Designing a nanobody against a Treponema anti-sigma factor

The target is an anti-sigma regulatory factor, a Ser/Thr protein kinase from Treponema, or possibly one domain of it.

Target sequence: MPVKIFEAADENLEAVNDFIHEQIKPFSCHSQTLFQIDLAVEEIFVNISHYAYSPDKGTVQIDCSVEKTSDAPAKLTVSFTDSGKAFNPLEKPDPDITASVEEREIGGLGIFLTKKYMDTVSYVRKNNRNVLTITKTIS

The site spans helices and nearby loops, mixing hydrophobic side chains with acidic ones.

Starting nanobody: QLQLVESGGGLVQAGGSLRLSCTASGSIPRHGWFRQGPGKEREFVAYIFSISNSIYYADSVKGRFTISRDNAKNTLYLQMNSLKSEDTAVYYCAAKNYGRNSQFYVWGKGTRVTVSS

Folding the sequences together gives this model.
Amino acid sequence: MPVKIFEAADENLEAVNDFIHEQIKPFSCHSQTLFQIDLAVEEIFVNISHYAYSPDKGTVQIDCSVEKTSDAPAKLTVSFTDSGKAFNPLEKPDPDITASVEEREIGGLGIFLTKKYMDTVSYVRKNNRNVLTITKTIS
Amino acid sequence: QLQLVESGGGLVQAGGSLRLSCTASGSIPRHGWFRQGPGKEREFVAYIFSISNSIYYADSVKGRFTISRDNAKNTLYLQMNSLKSEDTAVYYCAAKNYGRNSQFYVWGKGTRVTVSS
């Protein structure tokens, strides 16, 4: 299972995307599906970069694989592991998109679009690590 | 405080065209268009990733809509051609805001597009 460690900083988002795209590339992913994956990865990685270690610095381990069985569509799994403070973004309320512009900004710490677009999103806190895992059927 | 203002919506006949604009009060690295039809959830329409310059479209609009931007004017555009009744929606501009100690989407107030048969 491919694994890579990145400094948790916004300038590394492109390298994170490249690593994940390398795993997807053999499987002919639709552009809309790739957009949804890239958006989810951005939400998750930027949350870690800004909040997991603040004001200190830290790293994120990314596990990324694609599994294909003969009779099923390919399935992407990406796990994000950090050693920062405990934070479950799944407990964050989604932004209220019917509210005013100012009220909509309050919900920015959640992973709203990740929950909308991924097949599964799960979180576990274990051994002083946050592990957030997303899955998506790609074809 | 980042603000987004959409314009260019209106009533148009099926098969017609509209151009939507979204003007930002400051520079935005990532932004896109979403829409919400009556009684439906907000859905993705088109998005530009500023780092890769990758452009993505929802399947329902691919080939008919074109997203572009003018960085000098802090303006995002959506050219909508060959409009269909199912394109009737409130169209929202959205951008990532890199505010201090937060990351969140900033949404405009929306601009209404009505496509009549």

Numbering runs sequentially along each chain, without an antibody scheme. At the start, binder Phe44, Tyr47, Phe49 and Tyr56 gather around target Phe35. Every structure and outcome here is computed, so each verdict comes from a prediction rather than an experiment. Each round alters the best design so far, called the parent sequence.

Problem: What does Tyr105→Asp do to the binder?

Solution: It ranks worse. The tyrosine rests against target Leu113, while the aspartate cannot be placed reliably. Trading a ring for a negative charge beside a leucine probably sacrifices hydrophobic contact.

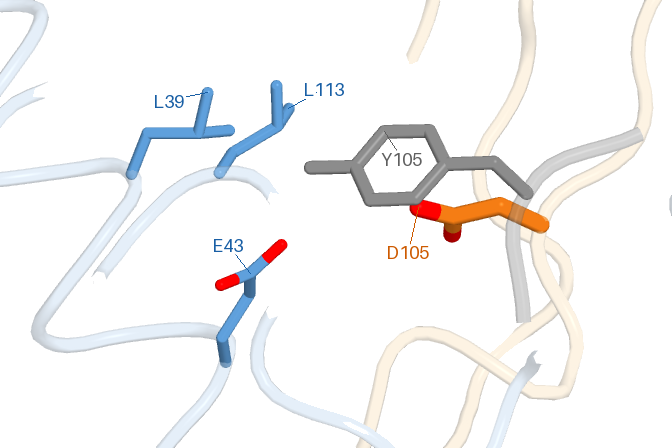
Tyr105→Asp on the earlier pose, with the old side chain gray, the new one orange, and target Leu39, Glu43 and Leu113 blue. These views use one predicted model apiece and draw its polar contacts as dashes; the description keeps to bonds found in a majority of the models.

Problem: How does Arg30→Tyr fare?

Solution: It is a predicted gain and enters the parent sequence. Both side chains lie against target Glu42, but only arginine forms a salt bridge with it. That charge pair is apparently dispensable.

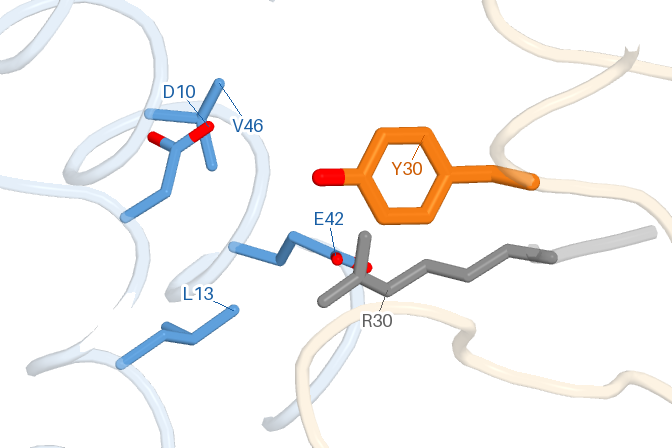
Arg30→Tyr with target Asp10, Leu13, Glu42 and Val46.

Problem: What follows from Phe104→Gln?

Solution: A large predicted loss. The phenylalanine sits against target Glu103 and Gly108, whereas the glutamine's position is uncertain. A flat ring may suit this stretch better than a flexible amide.

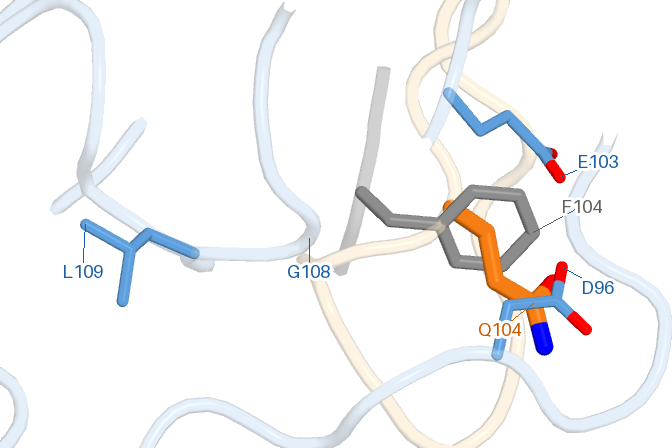
Phe104→Gln on the earlier pose, with target Glu103, Gly108 and Leu109.

Problem: What about Ser52→Thr/Gln103→Arg/Tyr105→Ile?

Solution: This is expected to be a stronger binder and becomes the parent sequence. Where serine grazes target Asn17, threonine, with its extra methyl, meets target Leu13 and Glu14. Arginine gives up glutamine's hydrogen bonds to target Glu43 and Gly110. Isoleucine keeps target Leu113 but loses Glu43. The binder repositions, its Lys96 pairing with target Glu43 and its Tyr98 hydrogen-bonding to target Glu42. No single swap can take the credit.

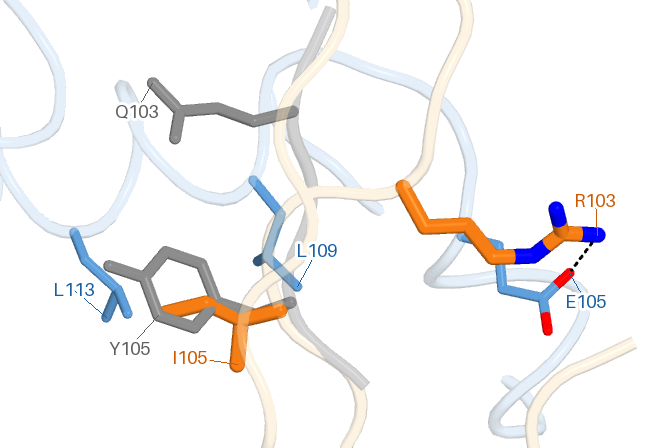
Gln103→Arg/Tyr105→Ile on the new pose, with target Glu105, Leu109 and Leu113.

Problem: Where does Ile51→Leu/Ser102→Gly/Phe104→Gln rank?

Solution: Worse than the parent sequence. Leucine preserves the contacts with target Asp10 and Leu13, and glycine adds a backbone hydrogen bond to target Tyr51. Glutamine, however, only skims the target loop where phenylalanine covers Gly107 to Leu109, a plausible cost given round three.

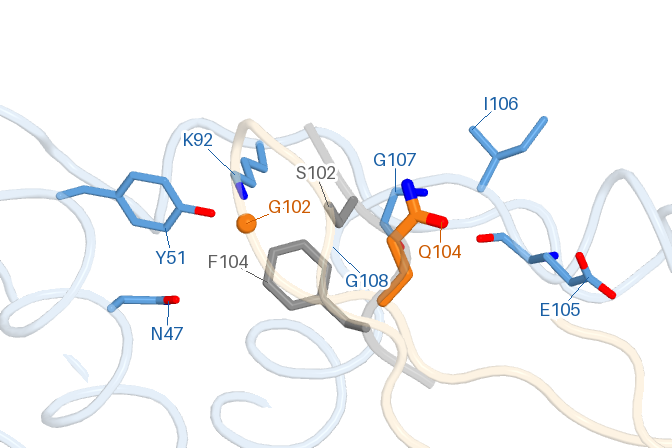
Ser102→Gly/Phe104→Gln with target Tyr51, Ile106, Gly107 and Gly108.

Problem: What happens with Pro29→Tyr/Phe104→Gln?

Solution: The pair is predicted to be very harmful. Neither residue at binder position 29 engages the target steadily, and glutamine again loosens the loop contact. Despite new contacts elsewhere, binder Lys96 and Tyr98 lose their polar links to target Glu42.

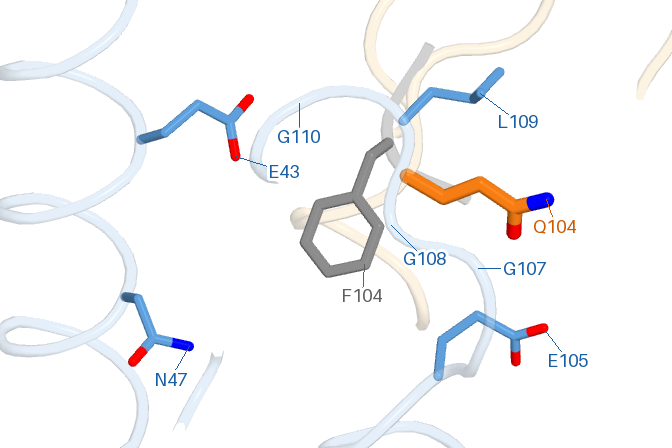
Phe104→Gln with target Glu105, Gly107, Gly108 and Leu109.

Problem: And Pro29→Tyr alone?

Solution: It ranks far worse. Neither side chain holds the target, yet binder Asp59 and Lys62 lose hydrogen bonds to target Ser31, and binder Lys96 loses its salt bridge to target Glu42. Proline's rigidity may shape the binder loop and so act at a distance.

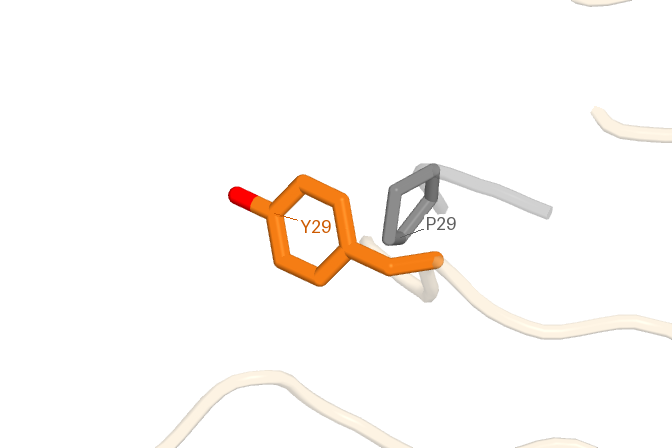
Pro29→Tyr, with no target residue near enough to draw.

Problem: How does Pro29→Tyr/Ser102→Gly/Phe104→Gln compare?

Solution: It is expected to be a much weaker binder. In an altered pose, tyrosine and glutamine find no lasting partner, and glycine just brushes target Asn47 and Tyr51. The ring's loop contact disappears, as does binder Phe34's contact with target Phe35.

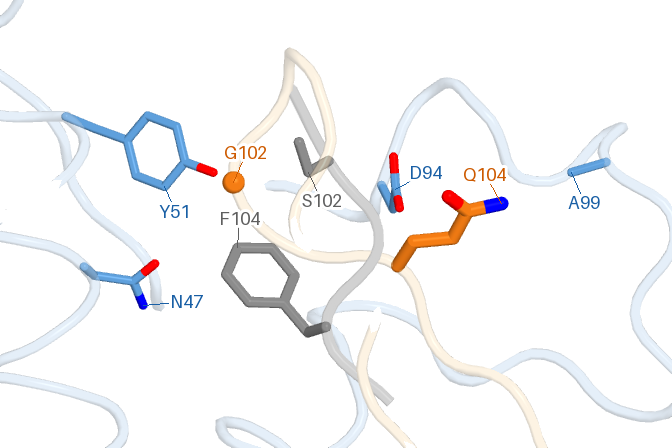
Ser102→Gly/Phe104→Gln on the new pose, with target Asn47 and Tyr51.

Problem: What comes of Pro29→Tyr/His31→Met?

Solution: The predicted loss is large. Neither position contacts the target consistently, before or after, but the binder moves, and its Lys96 salt bridge and Tyr98 packing with target Glu42 vanish. Losing proline could be enough to explain this.

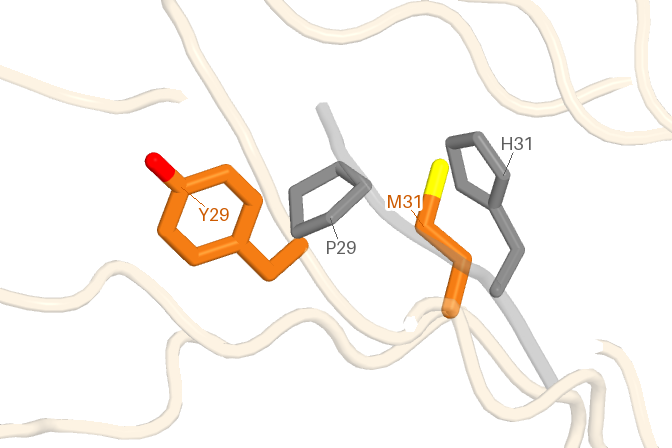
Pro29→Tyr/His31→Met, with no target residue within drawing range.

Problem: What does Tyr30→Ser/Tyr98→Ile bring?

Solution: A predicted gain, and both swaps join the parent sequence. Binder position 30 only grazes target Glu42 either way. Isoleucine keeps the hydrophobic contact with target Val46 while dropping tyrosine's hydrogen bond and packing with Glu42. The pose changes, and binder Lys96 loses its salt bridge to target Glu43. These contacts do not explain the improvement.

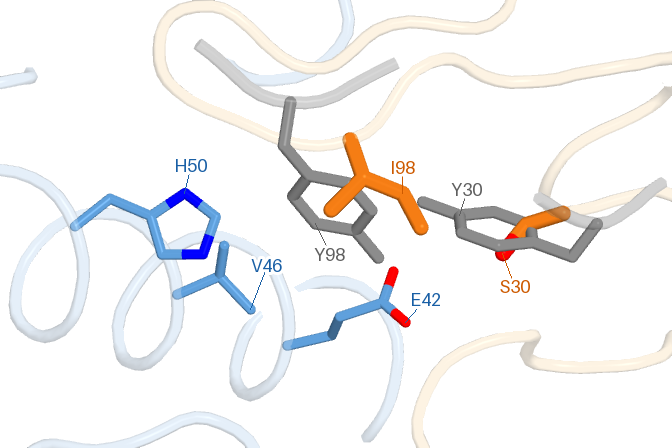
Tyr30→Ser/Tyr98→Ile with target Glu42, Val46 and His50.

Problem: How does Pro29→Tyr/Phe104→Gln behave in this parent sequence?

Solution: It ranks worse. Unlike proline, tyrosine reaches target Glu42 and Val46, but the reoriented binder's Ile98 comes off Val46 and its Arg100 stops resting on target Tyr51. Binder position 104 has only faint loop contact before and after.

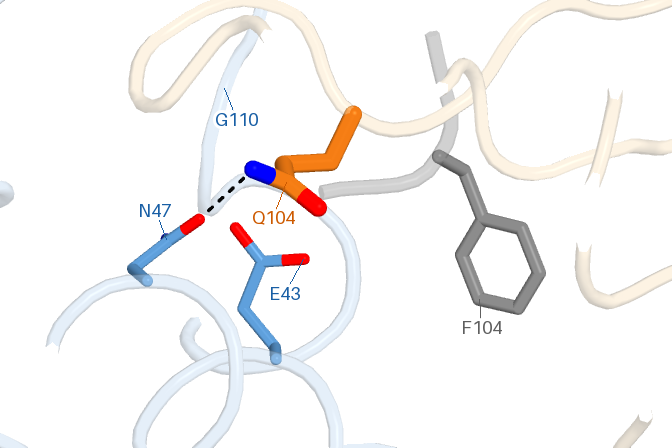
Phe104→Gln on the new pose, with target Glu43, Asn47 and Gly110.

Problem: What does Ser102→Gly do by itself?

Solution: It is predicted to be harmless, ranking about level, and is not kept. The backbone hydrogen bond with target Gly110 passes from binder Ser102 to binder Arg103, which may offset the change.

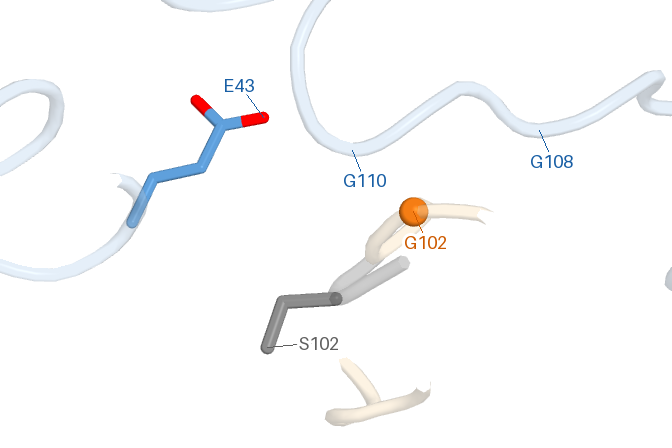
Ser102→Gly with target Glu43, Gly108 and Gly110.

Problem: What should we expect from Arg103→Tyr/Phe104→Gln?

Solution: A predicted loss. Tyrosine replaces arginine's glancing contacts with packing against target Glu43, Asn47, Pro89 and Phe112, plus hydrogen bonds to Asn47 and the Ile111 backbone. Glutamine settles on target Gly110. The binder shifts, however, and its Asp59 loses a hydrogen bond to the target Ser31 backbone, which may count against the local gains.

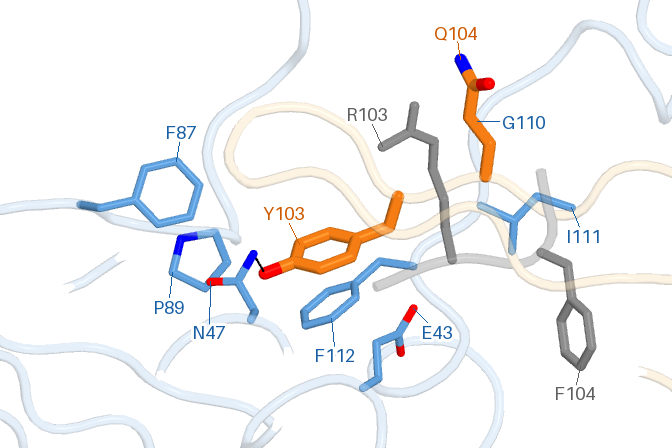
Arg103→Tyr/Phe104→Gln on the new pose, with target Glu43, Asn47, Gly110 and Phe112.

Problem: How does His31→Met/Phe104→Gln turn out?

Solution: It is predicted to be harmful. Binder position 31 still lacks a stable partner, and glutamine, like the ring, only skims the target loop. As the pose moves, binder Ile98 leaves target Val46 and binder Asp59 releases the target Ser31 backbone.

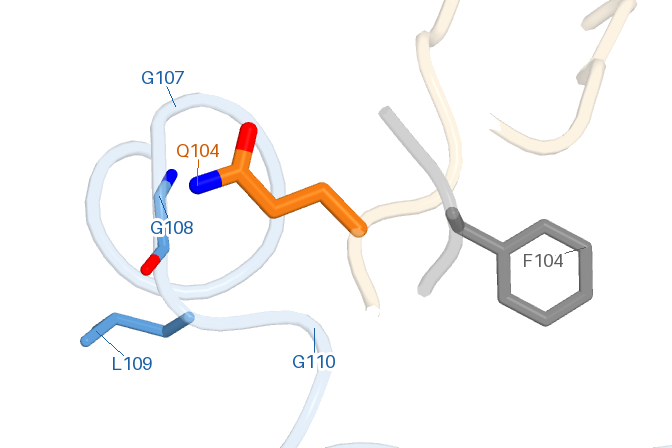
Phe104→Gln on the new pose, with target Gly107 through Gly110.

Problem: What is the effect of Thr52→Tyr?

Solution: The design ranks far worse. Tyrosine retains target Leu13 and Glu14 and even adds a hydrogen bond to target Asn17, so the contacts offer no explanation. The ring may be too bulky here.

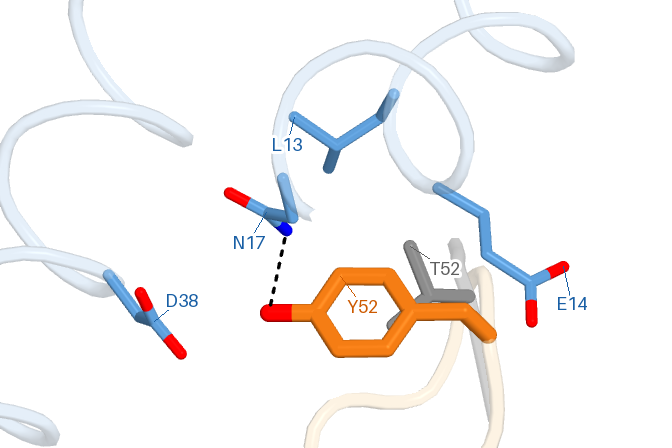
Thr52→Tyr with target Leu13, Glu14 and Asn17.

Problem: Where does Ile98→Leu/Arg103→Ile lead?

Solution: It is expected to give a weaker binder. Leucine meets target His50 instead of Val46, while the new isoleucine lies more firmly than arginine against the target, at Glu43, Val46 and Asn47. In the rearranged complex, binder Arg100 loses its packing with target Tyr51 and Phe87, and the bond to the target Ser31 backbone breaks.

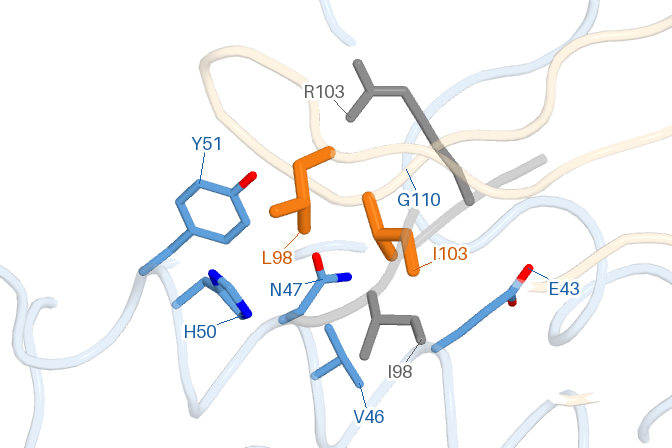
Ile98→Leu/Arg103→Ile on the new pose, with target Glu43, Val46, Asn47 and His50.

Problem: What does Arg100→Leu/Ile105→Tyr do?

Solution: It ranks worse. The pose changes, and tyrosine reaches target Leu113, which isoleucine no longer holds. Leucine keeps the backbone hydrogen bond to target Tyr51 but loses the one to Asn47, along with packing against Tyr51 and Phe87. Arginine's length may matter, though this round does not isolate it.

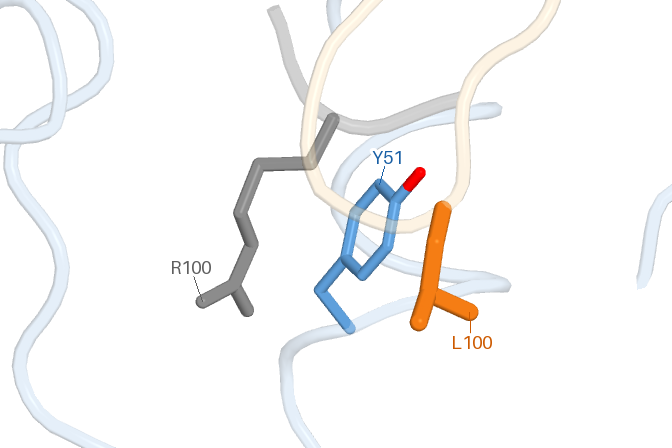
Arg100→Leu on the new pose, with target Tyr51.

The best design comes from round ten and ranks far better than the start, with a confidently predicted interface. It carries Arg30→Ser/Ser52→Thr/Tyr98→Ile/Gln103→Arg/Tyr105→Ile.

Final nanobody: QLQLVESGGGLVQAGGSLRLSCTASGSIPSHGWFRQGPGKEREFVAYIFSITNSIYYADSVKGRFTISRDNAKNTLYLQMNSLKSEDTAVYYCAAKNIGRNSRFIVWGKGTRVTVSS

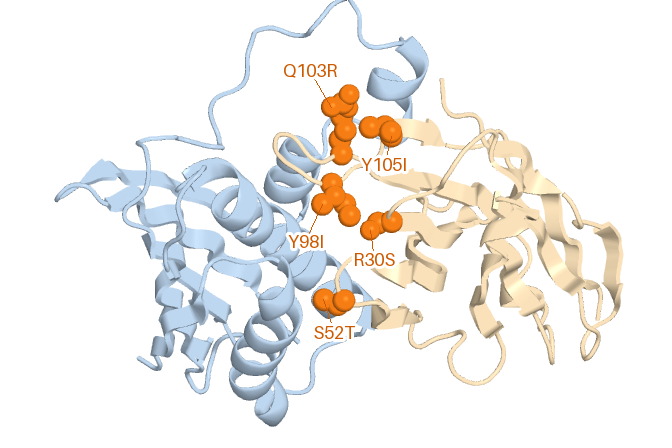
The final complex, with the target pale blue, the binder pale orange and the changed side chains as orange spheres.

What does this target want from a binder? The favored model has an aromatic core, never varied here, with binder Phe34, Phe44, Tyr47, Phe49 and Tyr56 around target Phe35. Polar links flank it: binder Tyr56 to target Asp38, binder Asp59 and Lys62 to target Ser31, and binder Lys96 to target Glu42.

The predictions favor compact, branched side chains at binder positions 52 and 98, with threonine against target Leu13 and Glu14 and isoleucine against target Val46, although both arrive alongside other swaps. They also lean toward keeping the binder's long Arg100 against target Tyr51 and Phe87, and toward its rigid Pro29 and aromatic Phe104. They disfavor tyrosine at binder positions 29 and 52, glutamine at 104 and aspartate at 105, and they suggest caution with any new contact that comes at the expense of established ones.